User: What surface does this antibody Fv cover on its target, a DUF6922 domain-containing protein from Candidatus Altarchaeales?

Target: MKQRAKGNLPEDFRKYFWDCEFDELIMEKYPKFIAERILCFGNIKEIKWLLTKLNKDMFLKISTTSRRLDERTKNFWKIYFQNE

Starting design: VH: QVQLTESGPGLVAPSQSLSITCTVSGFSISKSYMHWVRQPPGKGLEWLVVISRGGDTYYNSALKSRLSISKDNSKSQVFLKMNSLQTDDTAMYYCARLSFIMYWGQGTTLTVSS VL: DIELTQSPATLSVTPGDSVSLSCRASQSIKMSLHWYQQKSHESPRLLIKYDYILASGIPSRFSGSGSGTDFTLSINSVETEDFGMYFCQQSAKEQLTFGGGTKLEIK

Advisor: It covers helices and neighbouring loops. The VH CDR-H3 loop meets the target's acidic E21 and E24 and a hydrophobic patch of C20, L25, Y30 and F33. VL shares that patch and extends over target D19, E36, R37, C40, F41 and R68. Numbering runs sequentially along each chain. All structures and outcomes here are computed predictions, not laboratory measurements.

User: Does the VL M31R mutant hold the target more tightly?

Advisor: Seemingly not; its predicted grip loosens. In CDR-L1, methionine lies against target F33, E36, R37 and R68, while its backbone hydrogen-bonds to R37. The mutant has no reliable placement, perhaps because its new positive charge would sit beside two target arginines.

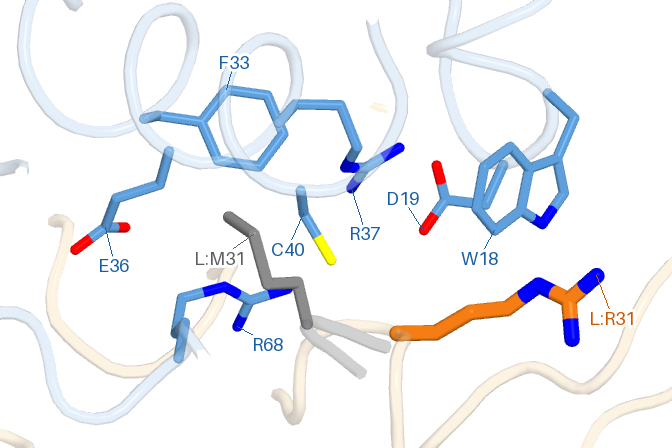
VL M31R near target F33, E36, R37 and R68, with the old side chain gray, the new one orange and target residues blue. These views use one predicted model apiece and draw its polar contacts as dashes; the text counts only contacts that most of the models share.

User: Could VL Y50L cost the binder some grip?

Advisor: Yes, the modelled grip loosens. This CDR-L2 tyrosine touches target D19, C20 and F33 and hydrogen-bonds to the D19 backbone. Leucine lacks both ring and hydroxyl, which may matter, but its contacts are too uncertain to tell.

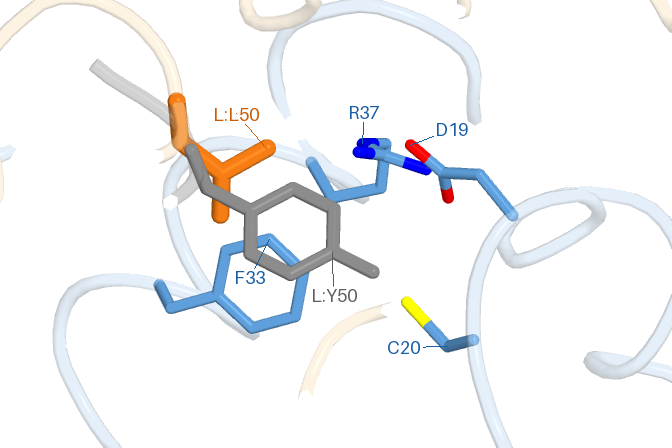
VL Y50L beside target D19, C20, F33 and R37.

User: Which direction does binding move with VL M31S and VL Y50H together?

Advisor: Sharply upward in the prediction, making this the best design so far. Serine keeps target F33 and R37, including the backbone bond, but leaves E36 and R68. Histidine retains only target F33. Nearby, VL S32 gains a hydrogen bond to target R37, VL Y52 reaches target F33 and VL I53 reaches target Y30, while VH F100 loses target F33. Smaller side chains may let their neighbours settle closer, though neither mutation can take the credit alone.

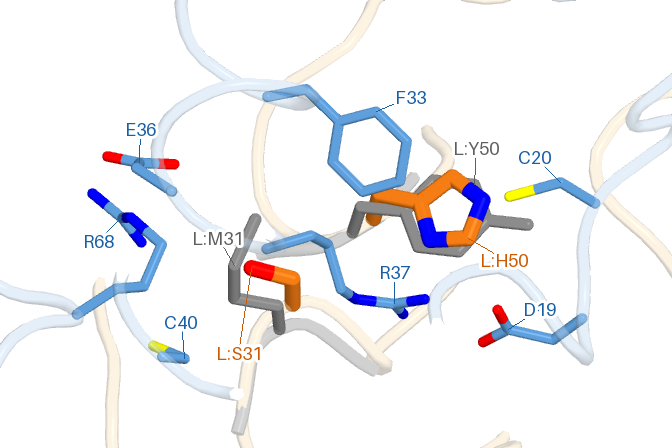
VL M31S and VL Y50H among target D19, F33, R37 and R68.

User: Could VL S91Y give that design a tighter hold?

Advisor: No, a far looser hold is expected. This CDR-L3 serine hydrogen-bonds to target D19 and, through its backbone, to target W18. With tyrosine, no dependable arrangement emerges, suggesting too little room for a ring.

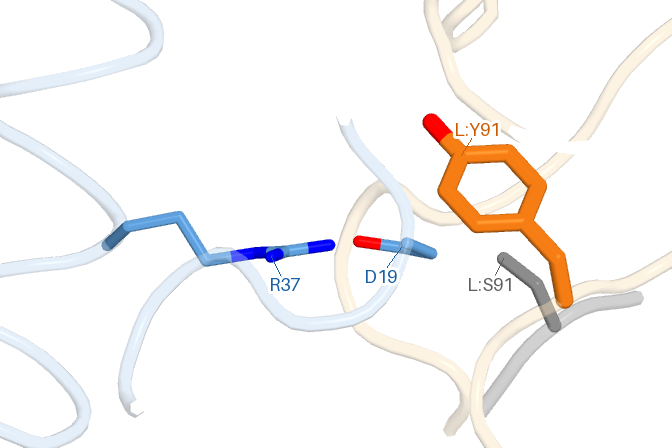
VL S91Y, overlaid on the earlier design's pose, with target D19 and R37.

User: Does the VL D51E mutant hold on more tightly?

Advisor: Seemingly not; its computed grip loosens greatly. The CDR-L2 aspartate forms a salt bridge with target R68, whereas the mutant's position is unresolved. Glutamate preserves the charge but adds a carbon, so the pairing probably depends on length too.

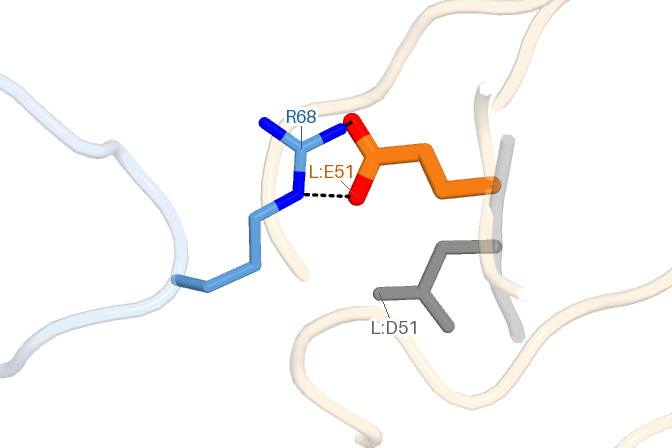
VL D51E next to target R68.

User: Could VH S99G cost the binder some grip?

Advisor: No, the predicted grip tightens, and the mutation is carried forward. The CDR-H3 serine hydrogen-bonds to target E21, while glycine only grazes target D19 and E21. However, the backbones of VH F100 and VH I101 now bond to target E21, and VH F100 regains target F33. Glycine's flexibility may let the loop fit more closely.

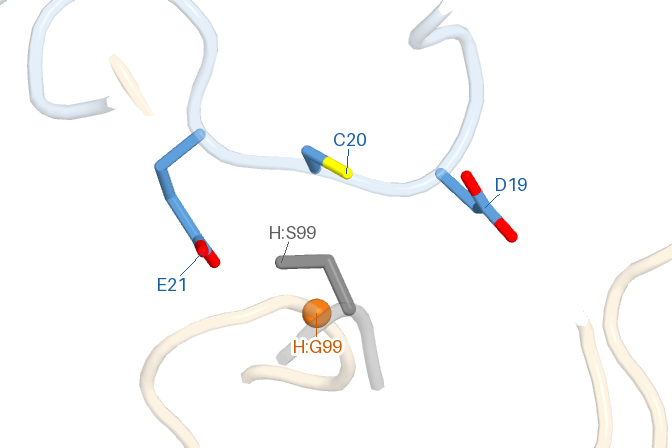
VH S99G beside target D19, C20 and E21.

User: Which way does binding move with VL Y52D?

Advisor: Steeply downward, as modelled. This CDR-L2 tyrosine rests against target K32, E36 and R68, hydrogen-bonding to E36 and the target F33 backbone. The mutant cannot be placed with confidence. Aspartate plausibly gives up that broad contact and brings a negative charge near target E36.

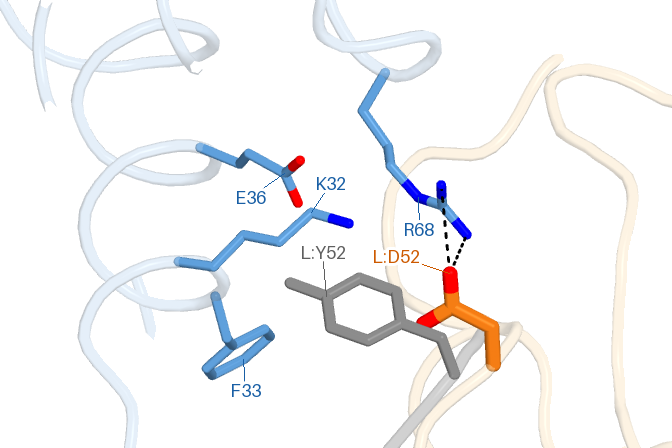
VL Y52D among target K32, F33, E36 and R68.

User: Could VH I101K give a tighter hold?

Advisor: No, the predicted hold stays similar, so isoleucine remains in CDR-H3. Lysine keeps the backbone bond to target E21 and adds a salt bridge with target E24, while VL S32 loses its bond to target R37. The new bridge may barely repay the cost of drawing its charges out of water.

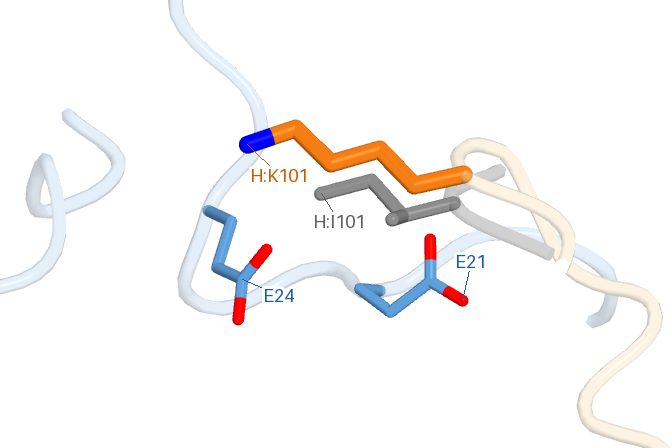
VH I101K with target E21 and E24.

User: Does the mutant with VL S32L and VL S91R hold on more tightly?

Advisor: Seemingly not; its modelled grip is much weaker. VL S32 in CDR-L1 hydrogen-bonds to target R37, and VL S91 to target W18 and D19. Enlarging both leaves no trustworthy structure of the complex. Crowding is plausible, but the two effects cannot be separated.

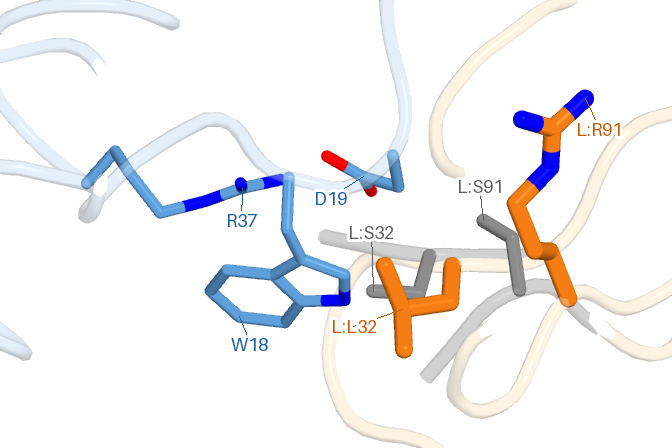
VL S32L and VL S91R near target W18, D19 and R37.

User: Could VL S32F cost the binder some grip?

Advisor: Yes, the expected grip loosens greatly. Phenylalanine's side chain cannot reproduce serine's hydrogen bond to target R37, and how the mutant sits is unclear. Bulk is the likelier problem, since the VH I101K mutant loses that bond with little consequence.

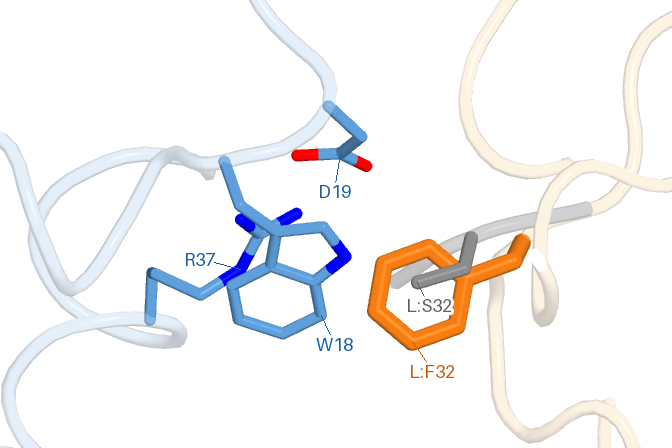
VL S32F near target W18, D19 and R37.

User: Which direction does binding move with VH F100Y?

Advisor: Downward, by prediction. The CDR-H3 phenylalanine nestles against target C20, L25, Y30 and F33. Tyrosine keeps all but F33, and its backbone bonds to the target D19 backbone instead of E21. The added hydroxyl may suit this hydrophobic patch poorly and shift the loop.

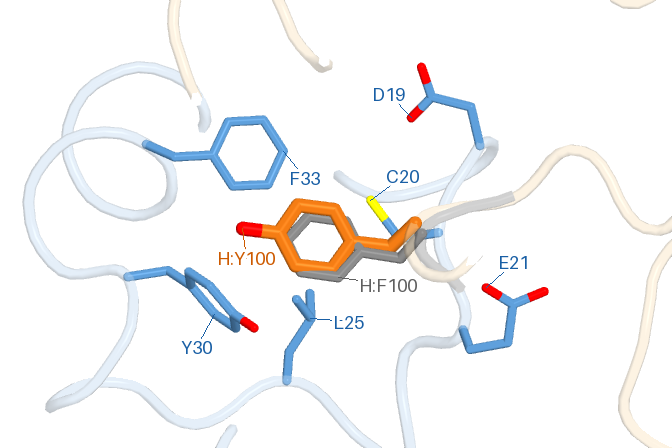
VH F100Y with target D19, C20, E21, L25, Y30 and F33.

User: Could VL H50Y give a tighter hold?

Advisor: No, the computed hold is far looser. Histidine touches only target F33; the restored tyrosine adds target C20 and D19, with a bond to the D19 backbone, while VL S32 loses its bond to target R37. These contacts do not explain so large a drop, but the reversal shows that histidine is favored in this setting.

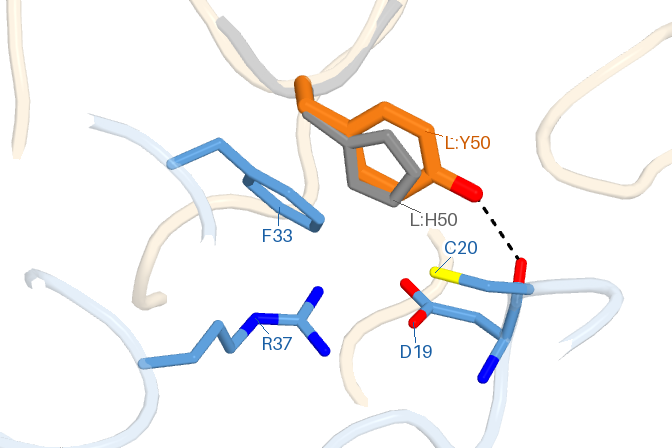
VL H50Y beside target D19, C20, F33 and R37.

User: Does the VL K30I mutant hold on more tightly?

Advisor: Seemingly yes; predicted binding improves, and this becomes the best design so far. The CDR-L1 lysine touches target F41 and hydrogen-bonds to the target R68 backbone. Isoleucine instead lies against target C40, F41 and R68. Its hydrophobic fit appears to outweigh losing both that bond and the one from VL S32 to target R37.

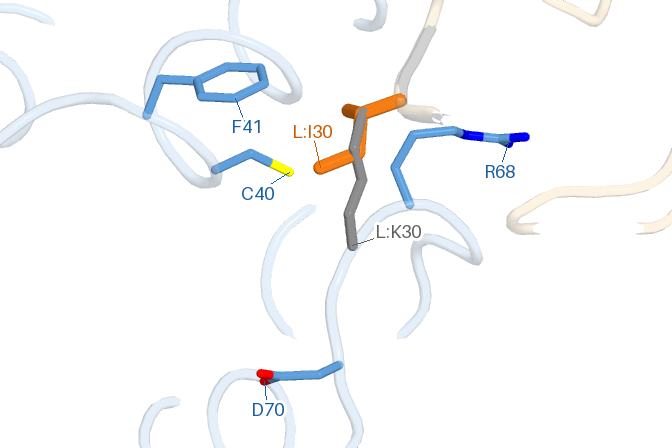
VL K30I among target C40, F41, R68 and D70.

User: Could VL Y52R cost the binder some grip?

Advisor: Yes, the modelled grip weakens sharply. Tyrosine spans target K32, E36 and R68, whereas arginine yields no convincing placement. Although it could pair with target E36, it would face positive neighbours. With aspartate also faring badly, the site seems to prefer a neutral aromatic ring to either charge.

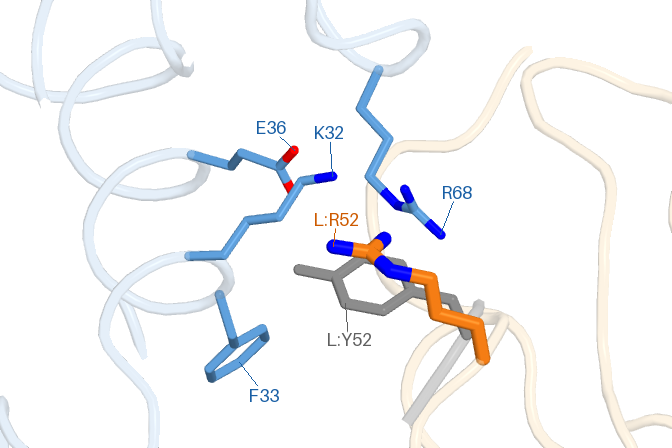
VL Y52R among target K32, F33, E36 and R68.

User: Which way does binding move with VH S32L and VL S31A?

Advisor: Downward in the prediction, so neither is kept. In CDR-H1, leucine reaches target E21, where serine has no lasting target contact. VL A31 keeps target F33 and the backbone bond to target R37, but leans on target R68 instead of R37. This pair alone cannot show which mutation is responsible.

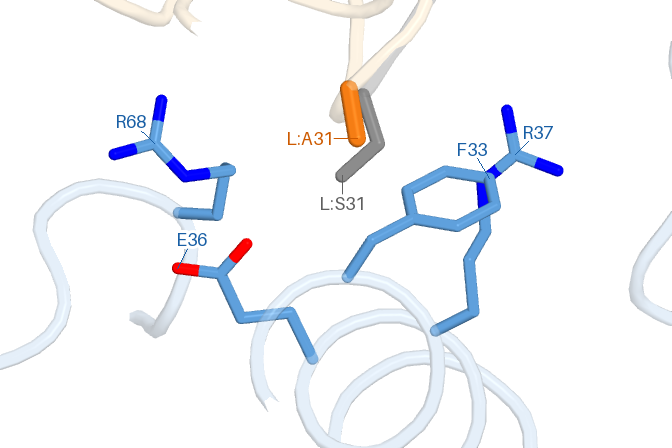
VL S31A with target F33, E36, R37 and R68.

User: Could VH F100T with VL H50Y give a tighter hold?

Advisor: No, the expected hold stays similar, and the best design so far stands. Threonine keeps only target C20 from phenylalanine's contacts, while tyrosine again adds target D19 and C20 to F33. VL K49 now touches and hydrogen-bonds to target Y30, and VL I30 leaves target R68. A smaller VH residue may make room for tyrosine on their shared patch, though VL K30I also distinguishes this from the earlier VL H50Y mutant.

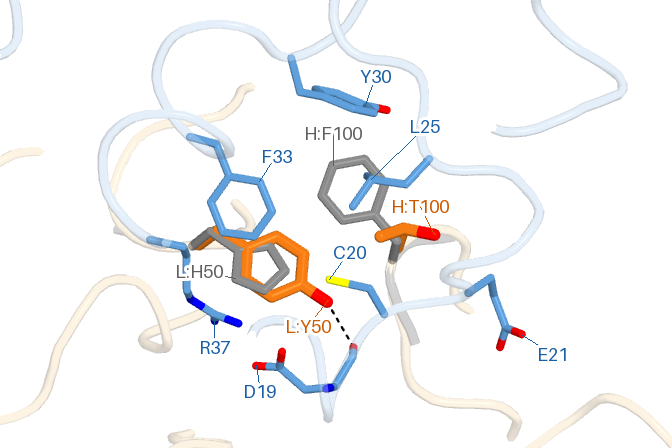
VH F100T and VL H50Y near target D19, C20, L25, Y30 and F33.

User: Does the mutant with VL S31A alone hold on more tightly?

Advisor: Seemingly not; its predicted grip loosens. Alanine again trades packing against target R37 for R68, retaining target F33 and the backbone bond. This mutation is therefore unfavorable even without VH S32L, perhaps because serine's hydroxyl better suits the polar surroundings of target R37.

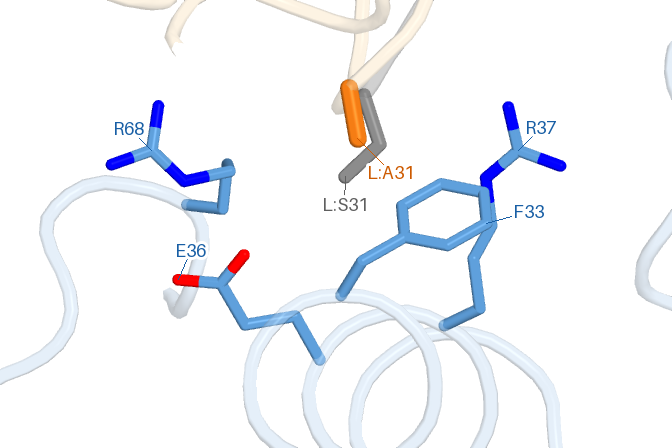
VL S31A beside target F33, E36, R37 and R68.

User: Which design is best overall?

Advisor: The one carrying VH S99G with VL K30I, M31S and Y50H. It is predicted to bind far better than the starting design, with a confidently modelled interface.

Final design: VH: QVQLTESGPGLVAPSQSLSITCTVSGFSISKSYMHWVRQPPGKGLEWLVVISRGGDTYYNSALKSRLSISKDNSKSQVFLKMNSLQTDDTAMYYCARLGFIMYWGQGTTLTVSS VL: DIELTQSPATLSVTPGDSVSLSCRASQSIISSLHWYQQKSHESPRLLIKHDYILASGIPSRFSGSGSGTDFTLSINSVETEDFGMYFCQQSAKEQLTFGGGTKLEIK

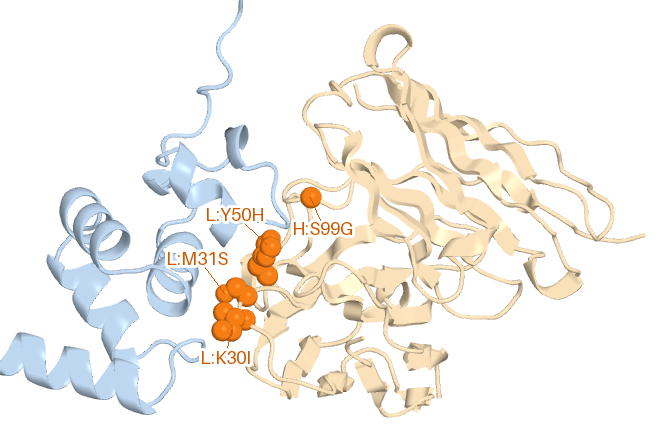
The whole final complex, with the target pale blue, the binder pale orange and side chains that differ from the start as orange spheres.

User: What does this target want from a binder?

Advisor: The predictions favor hydrophobic side chains on two patches: VH F100 against target C20, L25, Y30 and F33, and VL I30 against target C40 and F41. They also favor the VL Y52 ring and hydroxyl at target E36, and the short acidic VL D51 at target R68. Salt bridges from VH R97 to target E21 and E24 persist, though no mutant tests them.

Around these contacts, compact residues are preferred: glycine at VH 99, serines at VL 31, 32 and 91, and histidine over tyrosine at VL 50 while VH F100 is present. The predictions argue against bulk at those serines, alanine at VL 31, charge at VL 52, a longer acid at VL 51 and tyrosine at VH 100. Extra contacts alone do not ensure tighter predicted binding; how a side chain lets its neighbours sit appears to matter too.